# Side-chain edits in a minibinder against a bacterial aspartyl protease

The target was an aspartyl protease from the bacterial candidate phyla, and the sequence used may represent a single domain of it. The binding site combined loops, strand residues and part of a helix, with hydrophobic side chains lying among charged ones.

Target sequence: MALTYLNMKVTNPTNGKRPVQRRMLVDSGAIFSVLPASVLGKLGIKPDSKQKFVLANGQEIEKEVGEARFIWKDRARTAPVVFGDEDVYLIGATTLENMGLILDPINRRLEKLPMLL

Starting minibinder, 86 residues: SIDYENITPSEVIRYYRQLTIRDAKRILKVLARKVKKVKDKKLRKKMKRAVRDIKEMIKKYGPGEPVNYIIVSSLYVLIRALREAQ

Here is the predicted structure of the unmutated complex.
Amino acid sequence: MALTYLNMKVTNPTNGKRPVQRRMLVDSGAIFSVLPASVLGKLGIKPDSKQKFVLANGQEIEKEVGEARFIWKDRARTAPVVFGDEDVYLIGATTLENMGLILDPINRRLEKLPMLL
Amino acid sequence: SIDYENITPSEVIRYYRQLTIRDAKRILKVLARKVKKVKDKKLRKKMKRAVRDIKEMIKKYGPGEPVNYIIVSSLYVLIRALREAQ
Repeated sequence: MALTYLNMKVTNPTNGKRPVQRRMLVDSGAIFSVLPASVLGKLGIKPDSKQKFVLANGQEIEKEVGEARFIWKDRARTAPVVFGDEDVYLIGATTLENMGLILDPINRRLEKLPMLL
Repeated sequence: SIDYENITPSEVIRYYRQLTIRDAKRILKVLARKVKKVKDKKLRKKMKRAVRDIKEMIKKYGPGEPVNYIIVSSLYVLIRALREAQ
């Protein structure tokens, strides 16, 4: 399977701490984006809920969820983020939709969604 | 019923919440046939790769499940690119 990665800046939506930039995998199986709990903690992002998730293999797990500000070029939006394991960096479907970004599978890059009337 | 042969880029993205994985599979089957007719060899190879990538994403879901945004946006781009190549 060919993997699509992108660089995304992430910060605390409340205080605007200097963003971290991370290479993240675009994952069609992920509803919310995932970053390591340690990275989110350093940004001062605190979990505000726990949610159950179903993994690709059918296994149910429970993970903490908070809010992060995602920045790509001139687009910035606050979106849910899962407190994940170390070395797990995933961009989820709702984050891309919230940011108005689409995945170009031909050139394996993001592009802005055109206006549709 | 859905006209899988003639679905437009705007229809796919505007109404995707009404599409199931079964619909996505049917759309992709049509697109795979059209990709074979693309004359530009480099572009055809990239489009065939995109078809495989979308198939892998789709395999993870049952046919009655709703499509997600990443699958639909990938179909949107492929539909648009095929129209421009022809």

In the starting model, binder helix 4 lay across target A93, L96, I102 and P105. Helix 3 ran past target I106 and R108, and the loop between these helices met target S28. Helix 1 reached target E97 and the C-terminal tail.

All structures and binding effects described here were computed estimates, which would need to be confirmed by experiment. Each mutant was built on and compared with the best design up to that point, called the parent.

## Y69W

The Y69W mutant was predicted to bind more tightly than the starting design and became the parent. In binder helix 4, tyrosine had rested against target L96, E97, L101 and I102, with a hydrogen bond to the L101 backbone. Tryptophan preserved that bond and the contacts with L96, E97 and I102, while its packing shifted from L101 to A93 and L113. The larger indole probably covered this mostly hydrophobic patch better while still supplying a hydrogen-bond donor.

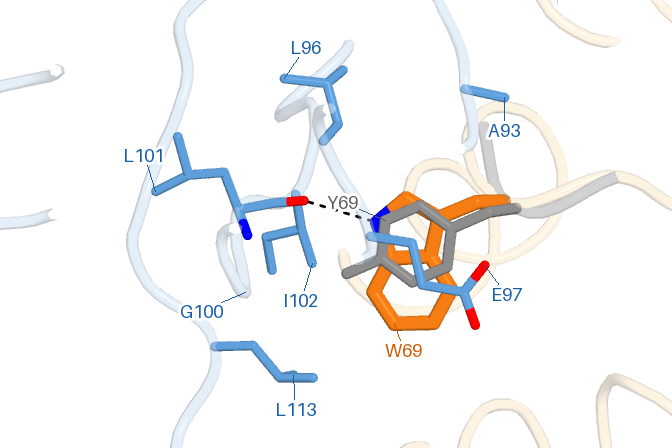
Y69W, with the old side chain in gray, the new one in orange, and target residues including A93, L96, E97, L101, I102 and L113 in blue. The close-ups each come from a single predicted structure, whose polar contacts are dashed; a bond that most other predictions lack is treated as absent in the text.

## I13L

I13L ranked about level with the parent and was not kept. Isoleucine in binder helix 1 had contacted L113 and L116 on the target's tail, whereas leucine only grazed L113. Moving the side chain's branch point reduced the packing at no evident cost, suggesting that this contact contributed little.

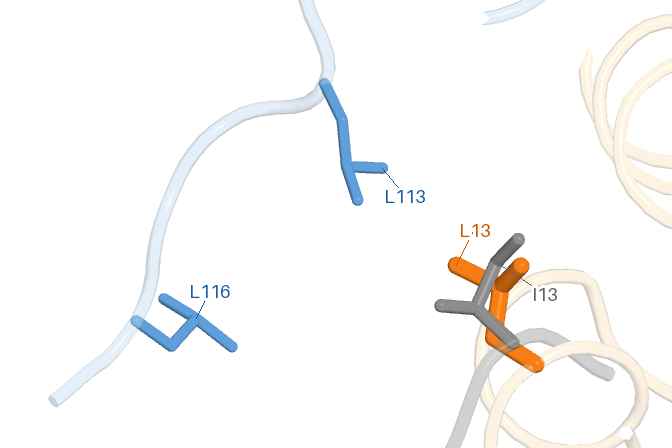
Binder edit I13L beside target L113 and L116.

## A50I/K60L

Predicted binding was far weaker with A50I/K60L, so both helix 3 edits were dropped. Isoleucine still met target P105 and I106, as alanine had, while L60 lost the lysine's faint contact with target S28.

Elsewhere, binder K46 and M47 left target I106, and binder R14 lost its hydrogen bond to the target's L117 backbone. Binder V77 gained contact with I106 and binder R80 formed a salt bridge to target D104, but these did not compensate. Extra bulk at position 50 may have displaced the helix, although the pair did not separate the two edits.

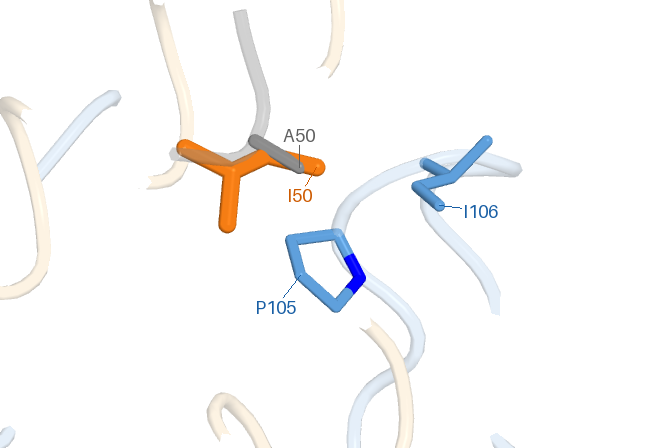
Binder edit A50I with target P105 and I106.

## D53V/V77K

D53V/V77K scored below the parent and was set aside. In binder helix 3, valine lost the aspartate's salt bridge to target R108 and most of its contact with target M1. In helix 4, K77 stayed against target D104 and P105 but traded the valine's I102 contact for a salt bridge to target E111. Binder M47 and R49 also lost their packing with target I106 and R108, respectively. The new ion pair apparently could not offset these losses.

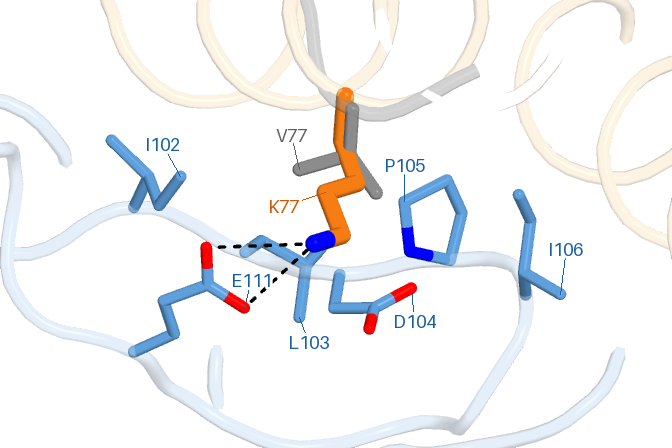
Binder edit V77K among target I102, D104, P105 and E111.

## Y16A/A50I

Y16A/A50I was predicted to be strongly deleterious and was not carried forward. Shortening Y16 in binder helix 1 removed its hydrogen bond and packing with target E97. I50 remained against target P105 and I106, but binder K46 and M47 again lost I106 while V77 gained it. Binder R49 also stopped lying against target R108, and binder I70 picked up target M1. The repeated rearrangement around I106 suggested crowding by I50, though the missing tyrosine could also have mattered.

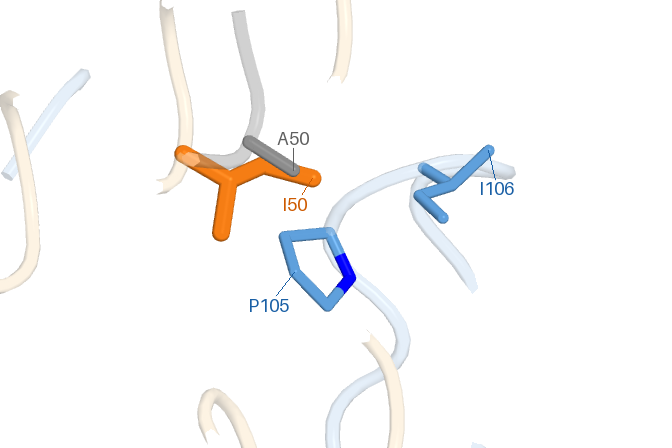
Target P105 and I106 next to binder edit A50I.

## K46L/M47Y

With K46L/M47Y, predicted binding was essentially unchanged, and the parent stayed. Both original helix 3 residues had leaned on target I106. Tyrosine maintained that contact at position 47, while leucine at 46 only brushed it. This stretch of the binder seemed to have room for an aromatic ring, although the pair offered no net benefit.

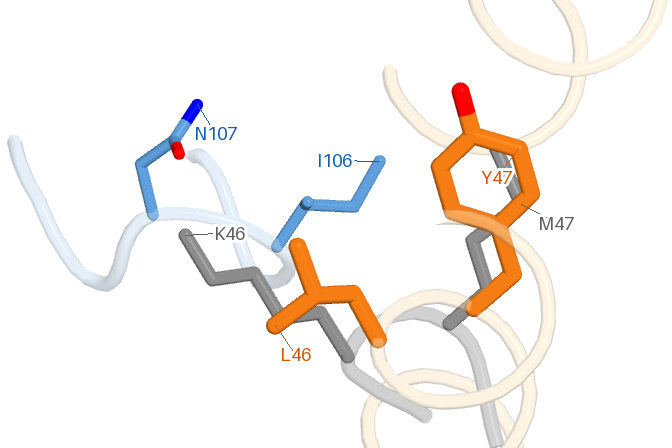
Binder edits K46L/M47Y near target I106 and N107.

## N68E

N68E was predicted to bind more weakly and was discarded. The asparagine, in the binder loop just before helix 4, had hydrogen-bonded to the backbone of target S28 and touched target A93. Glutamate contacted both residues but made no such bond. An amide can donate a hydrogen bond and a carboxylate cannot, which plausibly explained the loss.

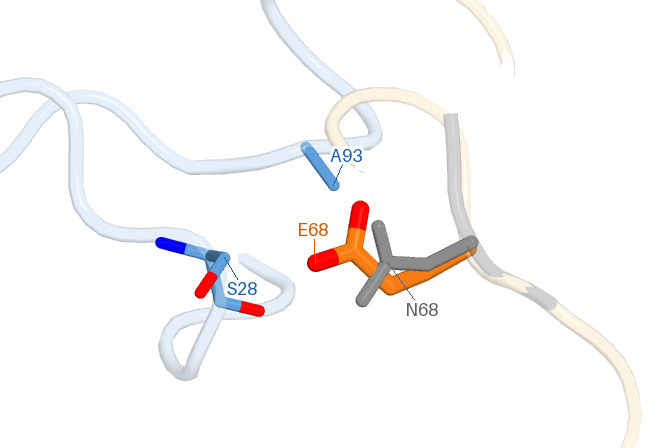
Binder edit N68E with target S28 and A93.

## D53I/V77L

The D53I/V77L mutant ranked far lower than the parent and went no further. Binder D53 had paired with target R108, and binder V77 had fitted against target I102, D104 and P105. The mutant could not be placed reliably on the target, so there were no new contacts to interpret. Isoleucine cannot form a salt bridge, and leucine might have fitted poorly at 77, but their shares of the decline remained unknown.

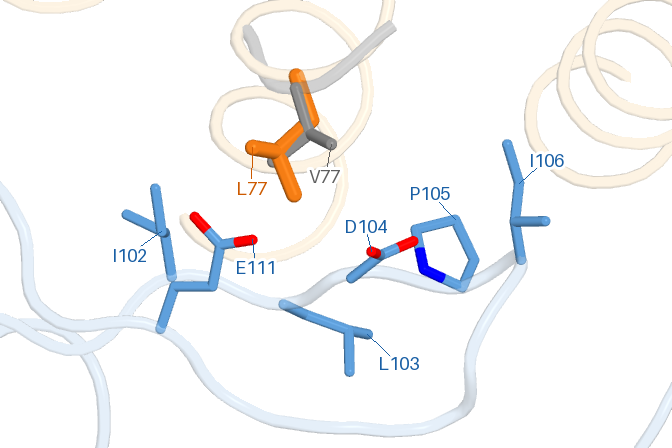
Binder edit V77L alongside target I102, D104, P105 and I106.

## W69K

W69K was predicted to bind much more weakly, so tryptophan was retained. The indole had spanned the target patch around A93, L96, I102 and L113, whereas the lysine mutant had no dependable binding arrangement. A flexible, charged chain was probably a poor substitute for a broad ring on this surface, even with acidic target E97 nearby.

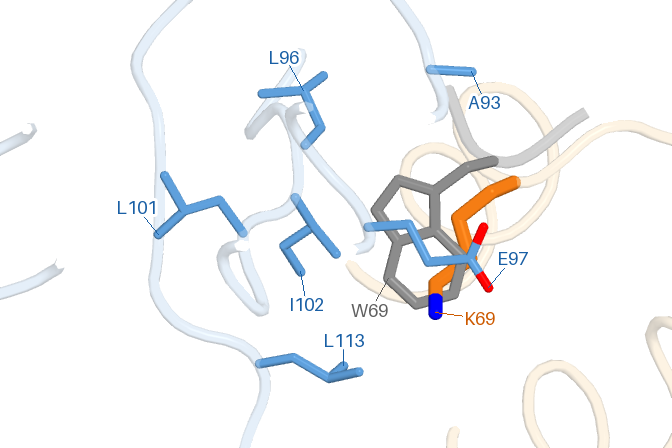
Binder edit W69K amid target A93, L96, E97, L101, I102 and L113.

## D53V

On its own, D53V ranked lower and was not adopted. Valine made no lasting target contact where aspartate had touched M1 and formed the salt bridge to R108. Binder R14 also lost its bond to target L117, and binder W69 lost target A93. This supported a role for the charge pair and showed that D53V could weaken predicted binding without V77K.

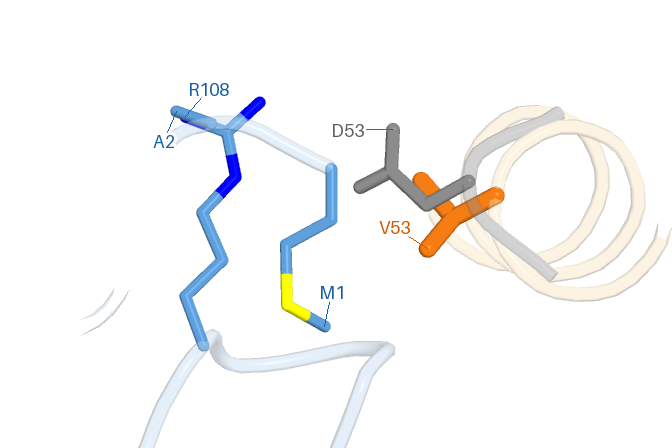
Binder edit D53V near target M1, A2 and R108.

## R17K

R17K was predicted to be neutral, leaving the parent in place. Arginine and lysine each formed a salt bridge from binder helix 1 to target E97. Either positive group appeared adequate, although this swap did not test whether the charge itself was needed.

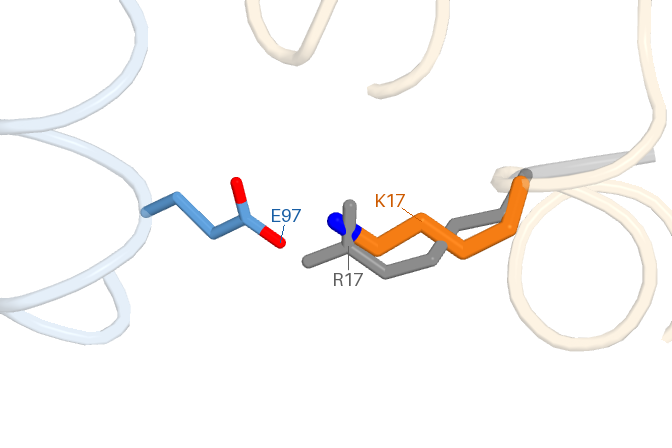
Binder edit R17K opposite target E97.

## E56A

The E56A mutant scored about the same as the parent and was not kept. Glutamate in binder helix 3 had rested against target M1, and alanine made no persistent contact. Chain ends are often mobile, which may explain why touching the target's N-terminus counted for so little.

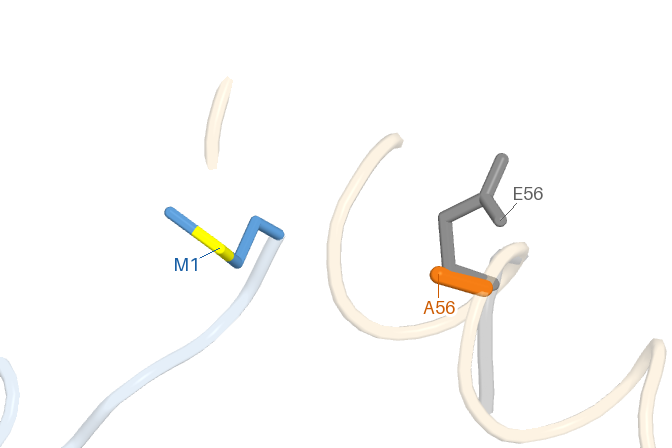
Binder edit E56A beside target M1.

## I13Q/R14E

Predicted binding held roughly steady with I13Q/R14E, and neither edit was retained. Glutamine contacted target L113 and L116, as isoleucine had. E14 lost the arginine's hydrogen bond to the target's L117 backbone, and binder E56 lost target M1. Tolerance of both a polar replacement and a charge reversal suggested that helix 1 depended little on the target's tail.

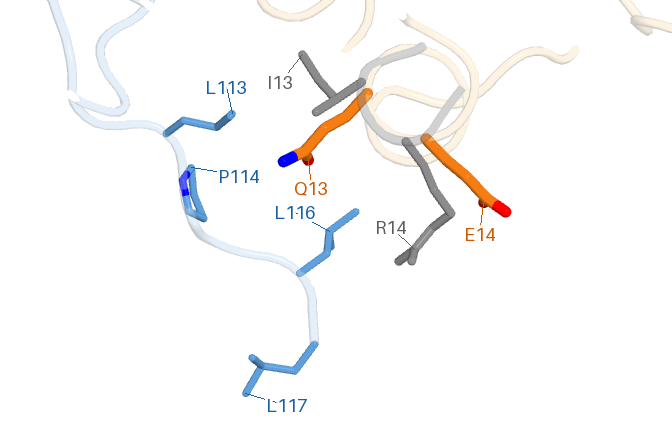
Binder edits I13Q/R14E with target L113, P114, L116 and L117.

## A50G/N68Y

A50G/N68Y scored far below the parent and was rejected. Of the alanine's packing with target P105 and I106, glycine kept only a light touch on P105. Y68 lost the asparagine's bond to target S28 and its A93 contact, merely skimming target I31.

Binder W69 and I70 also lost A93, and I70 exchanged target V26 for L103, while binder K60 gained a hydrogen bond to S28. Glycine may have loosened helix 3, and tyrosine may have disturbed the entry into helix 4, but neither effect was isolated.

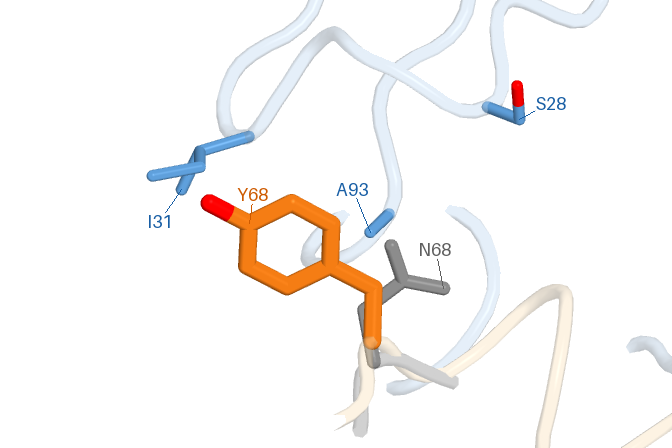
Binder edit N68Y among target S28, I31 and A93.

## E56A/P63E

E56A/P63E ranked alongside the parent, which remained unchanged. Alanine again gave up the contact with target M1. Binder loop position 63 had no consistent target contact as either proline or glutamate, in keeping with a peripheral role for both positions.

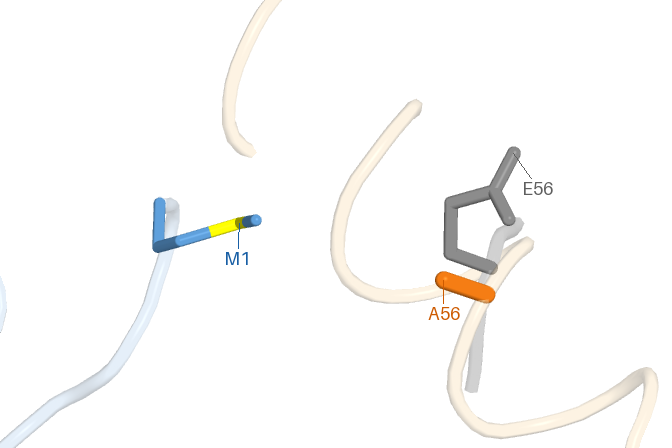
Target M1 next to binder edit E56A.

## W69R

For W69R, predicted binding was far weaker, and the edit was dropped. Tryptophan had combined broad packing with a hydrogen bond to the target's L101 backbone, but arginine yielded no trustworthy model of the complex. Arginine also has a flat group that donates hydrogen bonds, so this result and W69K together pointed to a need for uncharged aromatic surface.

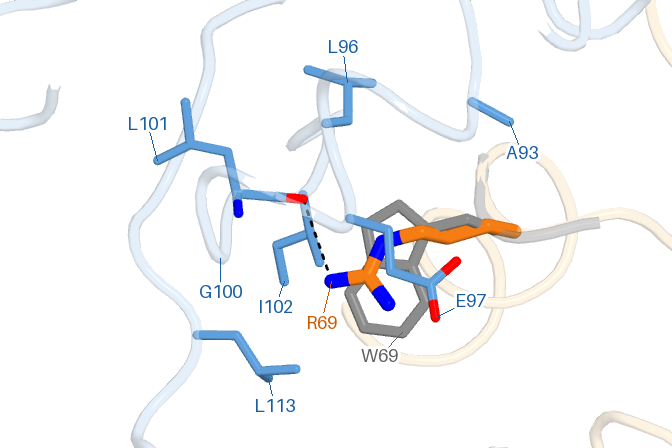
Binder edit W69R with target A93, L96, E97, L101, I102 and L113.

## A50K/Y76W

A50K/Y76W was predicted to be highly deleterious and was left behind. In the parent, binder A50 had nestled against target P105 and I106, and Y76 in helix 4 had contacted target I102. The mutant's placement was too uncertain to assign contacts. A long, charged lysine might not have fitted the alanine's space, though a penalty from the larger ring at 76 could not be excluded.

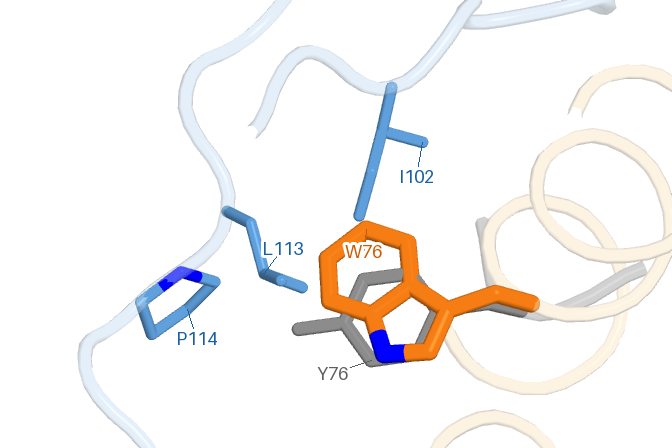
Binder edit Y76W near target I102, L113 and P114.

## S10E/Y61H

S10E/Y61H ranked higher than the parent, and both edits were carried forward. In binder helix 1, position 10 only grazed target L116 as either serine or glutamate. In the loop after helix 3, histidine replaced the tyrosine's hydrogen bond to the target's S28 backbone with faint contacts to S28 and G29. These contacts did not explain the gain, and neither edit could be credited alone.

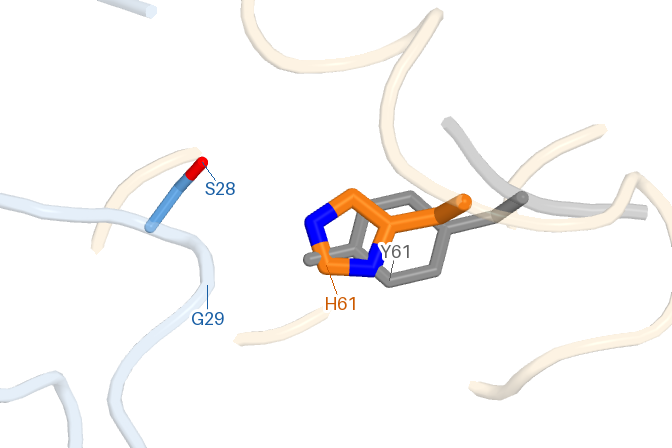
Binder edit Y61H beside target S28 and G29.

## S10E/Y61H/Y69W and what the predictions favored

The best design in the series carried S10E/Y61H/Y69W. It ranked far higher than the start, and its interface was predicted with confidence.

Final sequence: SIDYENITPEEVIRYYRQLTIRDAKRILKVLARKVKKVKDKKLRKKMKRAVRDIKEMIKKHGPGEPVNWIIVSSLYVLIRALREAQ

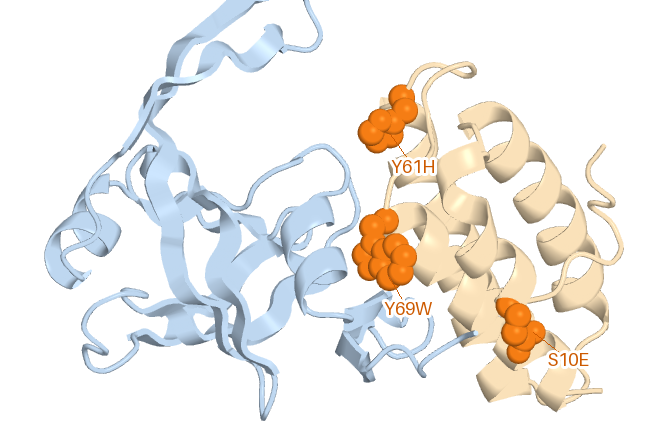
The whole final complex, with the target in pale blue, the binder in pale orange and the S10E/Y61H/Y69W side chains as orange spheres.

The predictions favored a large aromatic residue at binder position 69, covering the target patch around L96 and I102 and bonding to the L101 backbone. Tryptophan ranked above tyrosine, while lysine and arginine fell far below it. Binder I70, Y76 and V77 extended the packing along helix 4, although their individual preferences were not established.

Around that core, the favored polar residues were binder D53, for its salt bridge to target R108, and binder N68, for its hydrogen bond to the target's S28 backbone. Alanine looked safest at position 50, against target P105 and I106. Every mutant with a larger or smaller residue there ranked far lower, though each carried a second edit. Binder E10 and H61 were favored as a pair, and positions 13, 14, 17, 46, 47, 56 and 63 tolerated the replacements tried.

On these predictions, the changes to avoid were a positive charge at 69, a branched hydrophobic residue in place of the acid at 53, loss of the hydrogen bond at 68 and, less certainly, a change of size at 50.